Substitutions in a minibinder against an Erwiniaceae glycosyl transferase

The surface that the binder covered on this Erwiniaceae glycosyl transferase had two parts: a largely hydrophobic helix near the C-terminus of the target sequence, and a neighbouring patch rich in aromatic residues and prolines. No binding was measured; every structure and outcome described here was computed.

Target sequence: MIPKTIHCIWFGGNEFPALEKKCIESWKKNLPEYEIIYWNESNYNNTDPSYIKALKNKKWAYCSDVARLDLLYKYGGIYLDTDMEVTKSLSRFLDNECFLGKESERYINAAIIGAEKNNDFIAACLDAVLESMRSDFIPIPKIMNEVYKKNSFKINVYERDFFYPYNPFAYPVKNLMFSDITPNTHAIHHWNYSWKPSIPERIFNKVKRTLFKKTSKA

Starting binder, 87 residues: MSEKEELTKEEAKEALKELVKFFEGKEKEVLEKLIEVDWDKISEEDFAVIETALDSIEKGARAGPTAEIYDNLEKAIEVLDKYLEEQ

The predicted pose of the binder on its target:
Amino acid sequence: MIPKTIHCIWFGGNEFPALEKKCIESWKKNLPEYEIIYWNESNYNNTDPSYIKALKNKKWAYCSDVARLDLLYKYGGIYLDTDMEVTKSLSRFLDNECFLGKESERYINAAIIGAEKNNDFIAACLDAVLESMRSDFIPIPKIMNEVYKKNSFKINVYERDFFYPYNPFAYPVKNLMFSDITPNTHAIHHWNYSWKPSIPERIFNKVKRTLFKKTSKA
Amino acid sequence: MSEKEELTKEEAKEALKELVKFFEGKEKEVLEKLIEVDWDKISEEDFAVIETALDSIEKGARAGPTAEIYDNLEKAIEVLDKYLEEQ
């Protein structure tokens, strides 16, 4: 049985932005029996050289990728990205050895992961993430999908409406619609990357106009 | 016409060089290869693959990495490598 523990990971020392605060409030409201453990660079330690290098270079996303899997392996519980809003109790999922959800018809995602401690799928994913950091970096959703696809681990994969009722990268509609919420929906991933750089969208628009205006004009 | 917003091909490639500095990994690779390829040789079908990758790079910077984003970048790299090999 998965323990009633929520692992929250937030590196960098900054105050939670407004969206993340609201998501955490939803955890407290819908998961009142759960212990929320707040991890940061001062209370989470890892001796793997790849992690130490990432931490030194303030690669917070890479640190979070390692830490979420390491904490689930060591303690069990549920990992939640800080942009994951909880809309119902997650206690129905605790009878799983490991659970997560589909972000689309084809792919699983790492924004919510529940596991018993010492879970073999979590261990395999952790090994793959650490290996990726030594060679060609591969983002955690891709790594976990490869581990899942190549092996017959006992994990429960819930349909996308459970935790990812919308996905701006897999479907034409980019916004969350009220109709995306179903009786199965227990959480909503808001797709708000905590570690994002500041990028001039204006440059993307100009390049796209040049490339696609010439090809799409008839 | 209210403004001169259209870039020449060369101006667009210079704009891409500015974007490269914000990215690592596959995003950077796509942008670098796009700078080097001859855009006039790219088929309409293959431009659609590249457009999807550019959209994925732009949106993914806000939303974070996903398996779908990574796949879109790999497809674009494969397409761009085809054209670069022919050059």

Binder helices 1 and 3 lay along the target helix, around I203 to F212, while the end of helix 3, the following loop and helix 4 met the patch around Y107, F169 and Y193. Each mutant was made from the baseline, meaning the best design up to that point. Substituted positions are always the binder's.

The first mutant carried F22H in helix 1, where phenylalanine had rested against target S198, I199 and P200. The prediction placed it above the baseline, and it was adopted. Histidine kept only I199, while binder A61 reached target P197 and binder W39 reached target T210. A smaller, more polar ring may have suited this loop, though the contacts gave no clear reason.

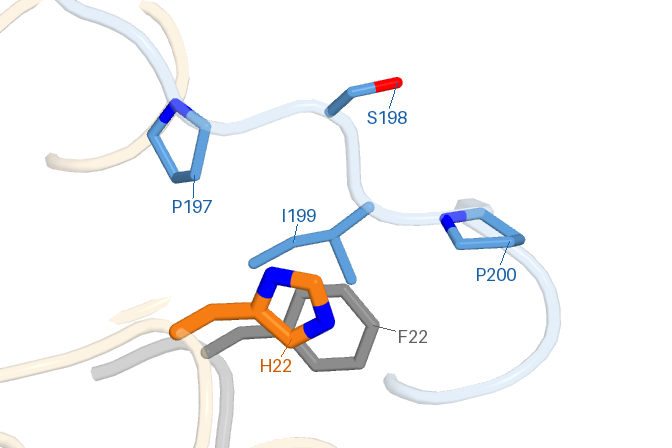
F22H beside target P197, S198, I199 and P200, with the old side chain gray, the new one orange and target residues blue. In every panel, a dashed line is a polar contact in that particular model; a bond that most other predictions lack is treated as absent in the text.

E24W replaced a loop glutamate that had formed a salt bridge with target K59. With it, the binder was expected to bind less tightly, and it was dropped. Tryptophan found no steady partner, so a charge pair had probably been given up for nothing.

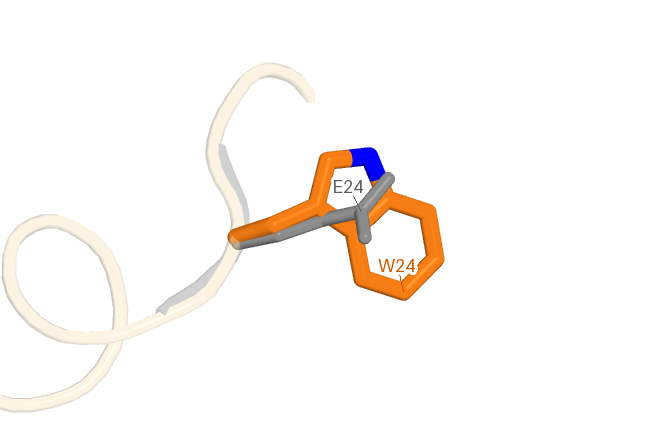
E24W, with the old binder laid onto the new pose and no target residue near enough to draw.

W39F and A63M were made together. The loop tryptophan had touched target T210 and L211, and the helix 3 alanine had touched F169 and W191. Against the baseline, this mutant was predicted to bind tighter, and both substitutions were kept. F39 retained L211, while M63 added P168 to the alanine's partners. Methionine plausibly filled that nonpolar patch better, but neither substitution could be credited alone.

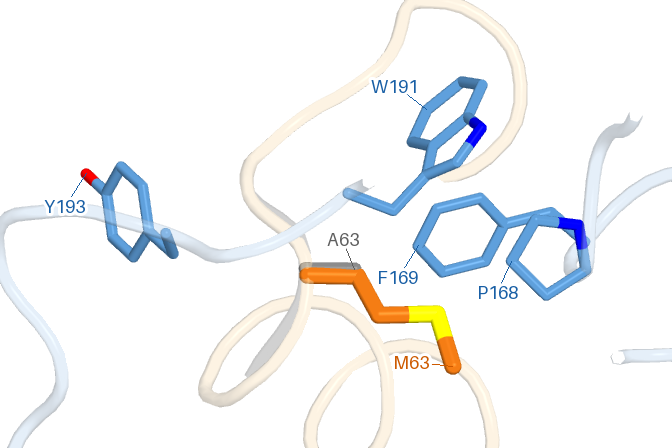
A63M among target P168, F169, W191 and Y193.

D71G removed a helix 4 aspartate that had hydrogen-bonded to target Y107 and paired with K142. Modelled binding moved downward, and the baseline stood. Glycine made no lasting contact. Binder E74 took up a salt bridge with K142, apparently too little to offset the loss, and glycine may also have loosened the helix.

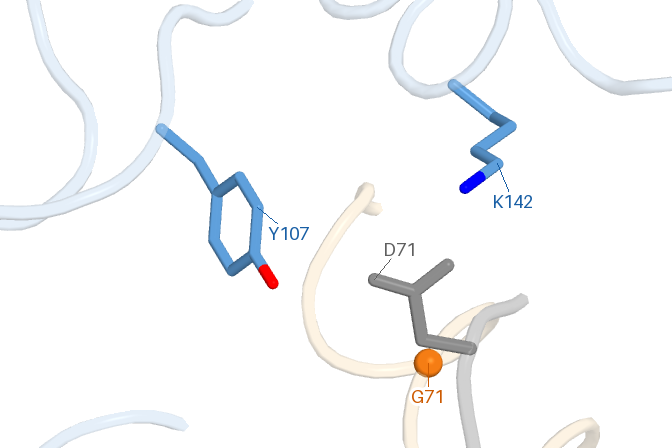
D71G next to target Y107 and K142.

L54F altered a helix 3 leucine that lay against target V207 and F212. Once it was introduced, the predicted interaction strengthened, and this became the baseline. Phenylalanine kept both partners and added F204 and K208. The broader ring seemed to span this face of the target helix, outweighing the loss of the salt bridge from binder D55 to K208.

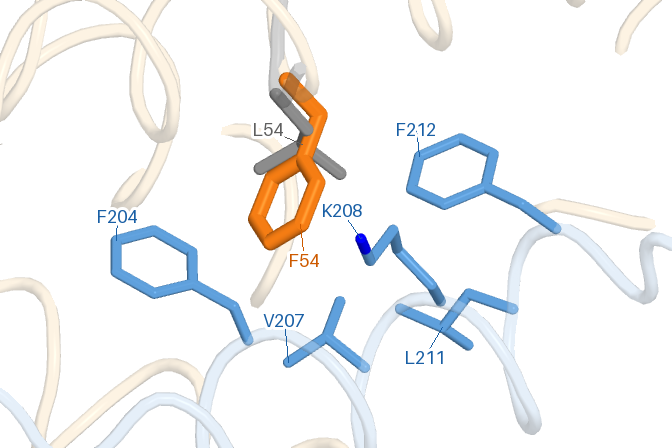
L54F against target F204, V207, K208, L211 and F212.

A67M lengthened a helix 4 alanine that sat against target Y107, K142 and N145. The computed interaction kept about the strength of the baseline, so alanine stayed. Methionine held the same partners and added a backbone-mediated hydrogen bond with E103. The site seemed to accommodate a flexible chain without rewarding it.

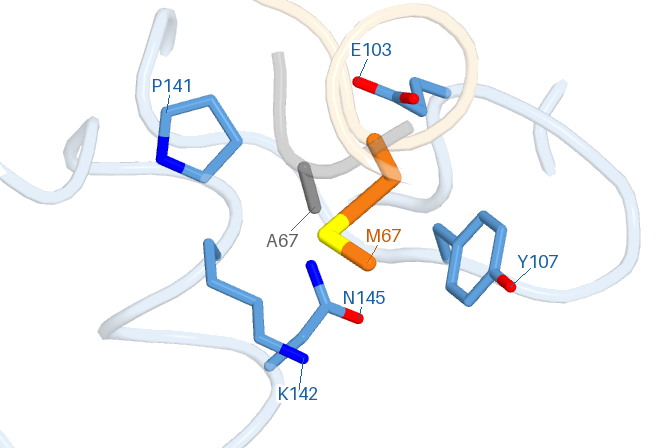
A67M amid target E103, Y107, P141, K142 and N145.

M63G and G64P came as a pair at the end of helix 3. Methionine had covered target P168, F169 and W191, while glycine had only grazed Y193. The model put the mutant below the baseline, and it was set aside. P64 met F169, W191 and Y193, and G63 hydrogen-bonded through its backbone to K196. Lost methionine packing or a reshaped turn could each have been responsible.

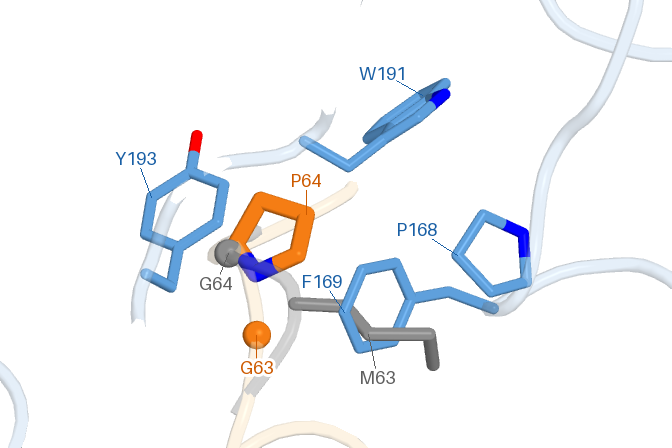
M63G and G64P near target P168, F169, W191 and Y193.

I57L exchanged a helix 3 isoleucine that only brushed target F204. The binder was expected to bind about as tightly as before, and the baseline was retained. Leucine met F204 more fully, but perhaps added little because binder F54 and several other residues already covered that ring.

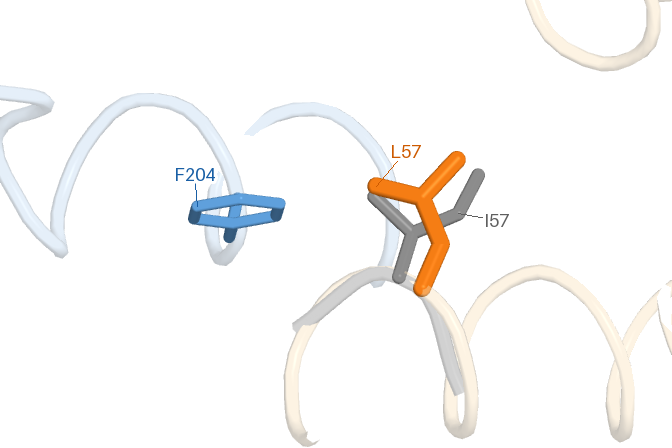
I57L beside target F204.

F54P replaced the ring that spanned target F204, V207, K208 and F212. Compared with the baseline, the mutant was predicted to bind more weakly and was discarded. Proline reached only K208 and F212. Together with the leucine result, this suggested that broad coverage mattered here, although proline may also have distorted helix 3.

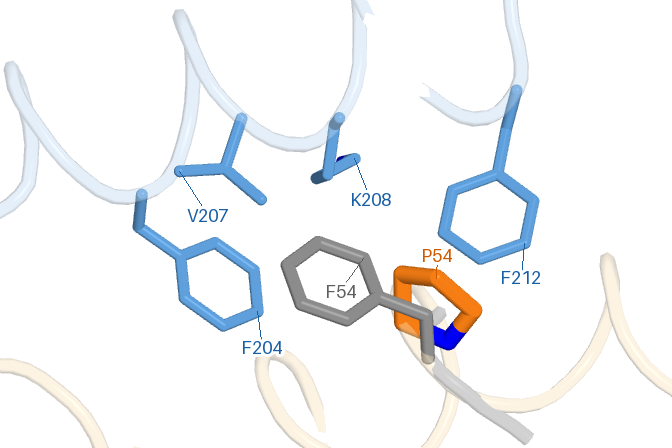
F54P facing target F204, V207, K208 and F212.

H22T changed the histidine resting on target I199. Per the model, binding declined, so histidine remained. Threonine touched both P197 and I199, while binder E58 lost its salt bridge to target K208. Phenylalanine and threonine had each touched more of this loop than histidine yet fared worse, so the contacts did not explain the preference.

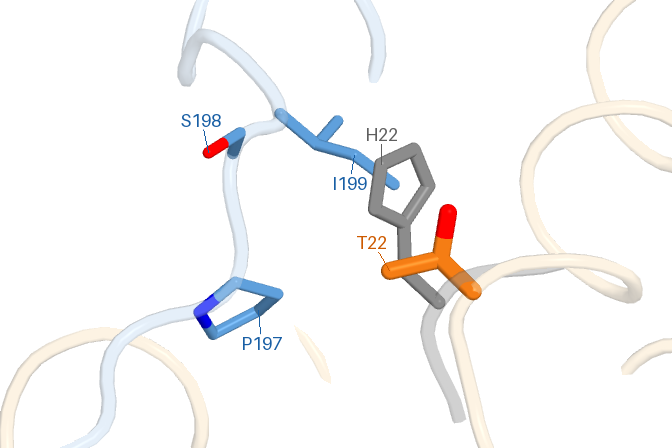
H22T alongside target P197, S198 and I199.

P65A removed a loop proline lying against target P139 and Y193. With alanine there, the predicted interaction weakened greatly, and the substitution was rejected. Alanine scarcely reached P141 and Y193, and binder A61 and A67 lost target P197 and N145, respectively. Proline probably supplied both a fitted nonpolar surface and a rigid backbone that positioned its neighbours.

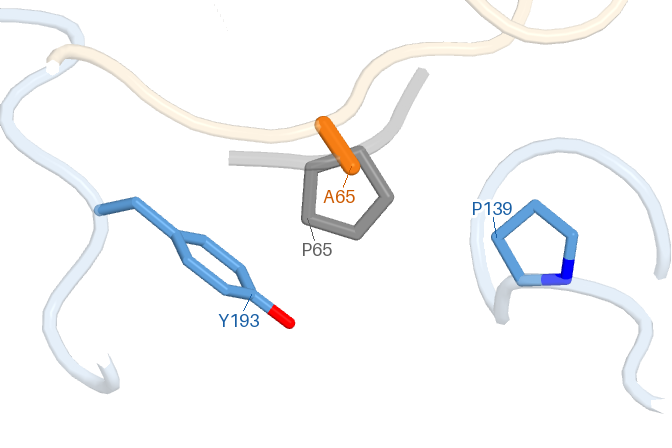
P65A near target P139 and Y193.

A12L and A67L enlarged two alanines, one in helix 1 touching target T210 and L211, the other touching Y107, K142 and N145. The computed interaction lost a great deal of strength, and neither was kept. The model could not place this binder reliably, leaving no new contacts to interpret. Branched leucine might have crowded a site that tolerated methionine at 67, but the two substitutions were not separated.

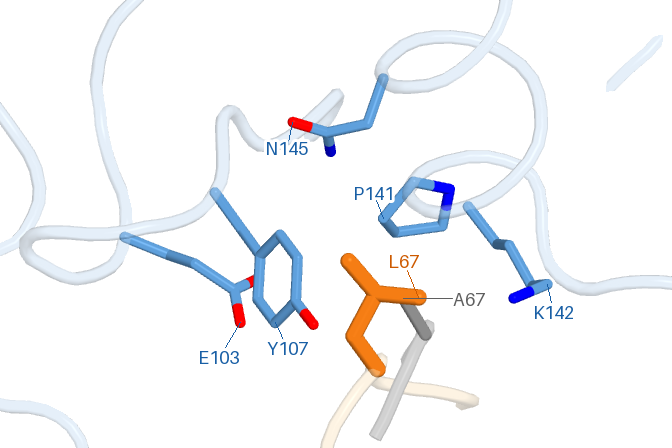
A67L with target E103, Y107, P141, K142 and N145.

E58Q neutralized a helix 3 glutamate that touched target F204 and paired with K208, but also sat near the like charge of E201. The prediction came out about level with the baseline, which was unchanged. Glutamine kept F204 and hydrogen-bonded to E201 and K208, while binder D55 regained its salt bridge to K208. Relief of repulsion may have roughly balanced the lost attraction.

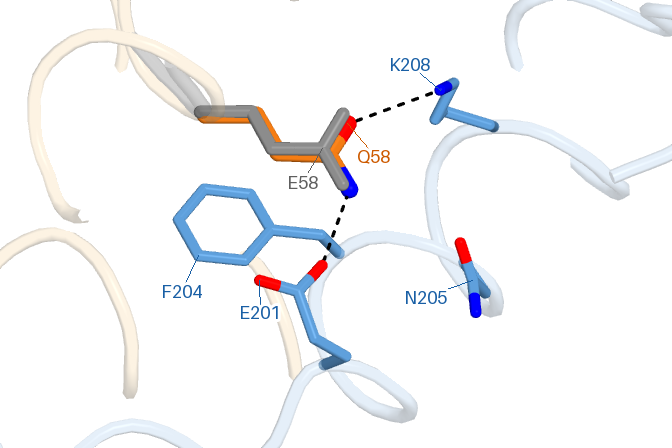
E58Q among target E201, F204, N205 and K208.

A12Y put tyrosine in place of the alanine touching target T210 and L211. The binder was expected to bind more tightly, and this became the baseline. Tyrosine had the same partners, and binder E11 gained T210. The flat ring probably buried more of that surface. Size alone was therefore unlikely to have been the trouble at position 12 in the A12L and A67L mutant.

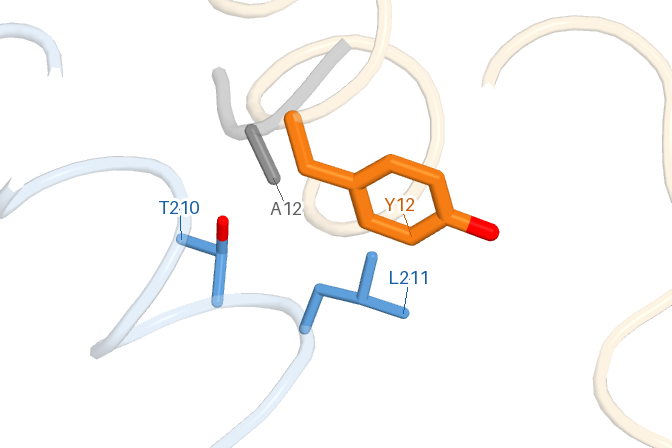
A12Y against target T210 and L211.

T8S and F47L trimmed a helix 1 threonine touching target T210 and a helix 3 phenylalanine touching F212. Relative to the baseline, the mutant was predicted to bind more weakly, and both were dropped. Serine had no steady contact, while leucine met F212 and T215. Losing the threonine methyl, the aromatic pairing or both could have accounted for the decline.

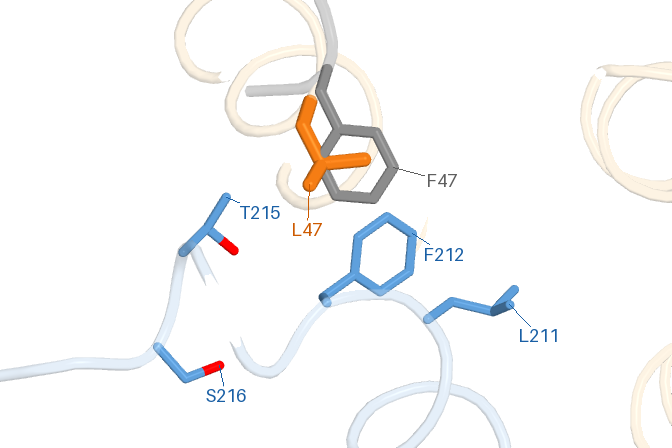
F47L near target L211, F212, T215 and S216.

E68D shortened a helix 4 glutamate lying against target Y107 and F169. Modelled binding moved neither clearly up nor down, and glutamate stayed. Aspartate kept Y107 and formed a salt bridge with R106, but lost F169 and approached the negative E103. These effects may have cancelled.

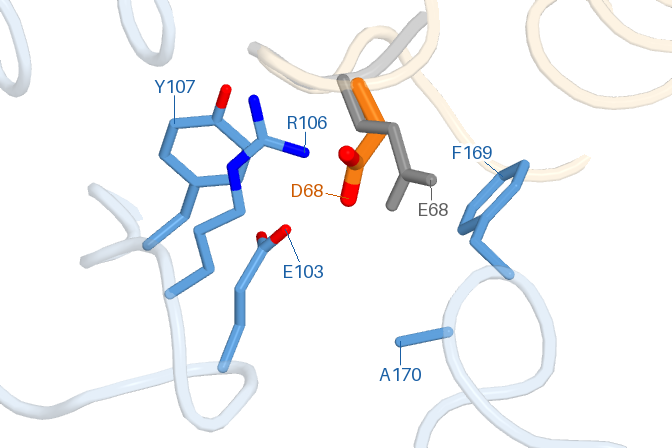
E68D amid target E103, R106, Y107, F169 and A170.

I50S put a small polar residue in place of a helix 3 isoleucine resting on target F212. Once it was introduced, the predicted interaction weakened sharply, and the baseline stood. Serine hardly reached F212. Farther away, binder R62 lost its backbone hydrogen bond to target Y193, and binder M63 lost W191. Isoleucine may thus have helped seat the whole helix as well as covering F212.

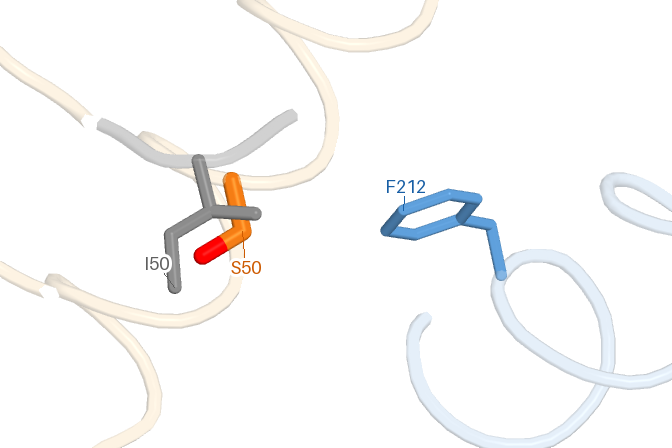
I50S beside target F212.

The best design overall carried A12Y, F22H, W39F, L54F and A63M. It was predicted to bind far better than the starting binder, with a confidently modelled interface.

Final binder: MSEKEELTKEEYKEALKELVKHFEGKEKEVLEKLIEVDFDKISEEDFAVIETAFDSIEKGARMGPTAEIYDNLEKAIEVLDKYLEEQ

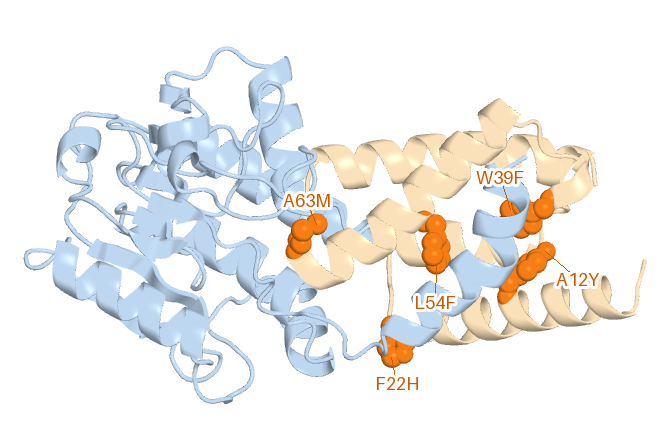
The final complex, with the target pale blue, the binder pale orange and the side chains that differ from the start as orange spheres.

For this target, the predictions favored broad hydrophobic coverage of the helix from I203 to F212: binder phenylalanine at 54 across F204, V207, K208 and F212, isoleucine at 50 against F212, and tyrosine at 12 over T210 and L211. At the adjacent patch they favored proline at 65 against target P139 and Y193. Methionine at 63 and phenylalanine at 39 were supported only jointly, as was keeping binder T8 and F47. Histidine was the preferred residue of those tried at 22, and acids were favored at 24 and 71, facing target K59 and K142.

The substitutions made singly at 57, 58, 67 and 68 changed little, even when they added contacts. The predictions argued most strongly against shrinking binder I50 or P65 and against placing leucines at 12 and 67 together. They also disfavored proline at 54, the glycine and proline pair at 63 and 64, and giving up the salt bridges at 24 and 71 for residues that made no contact.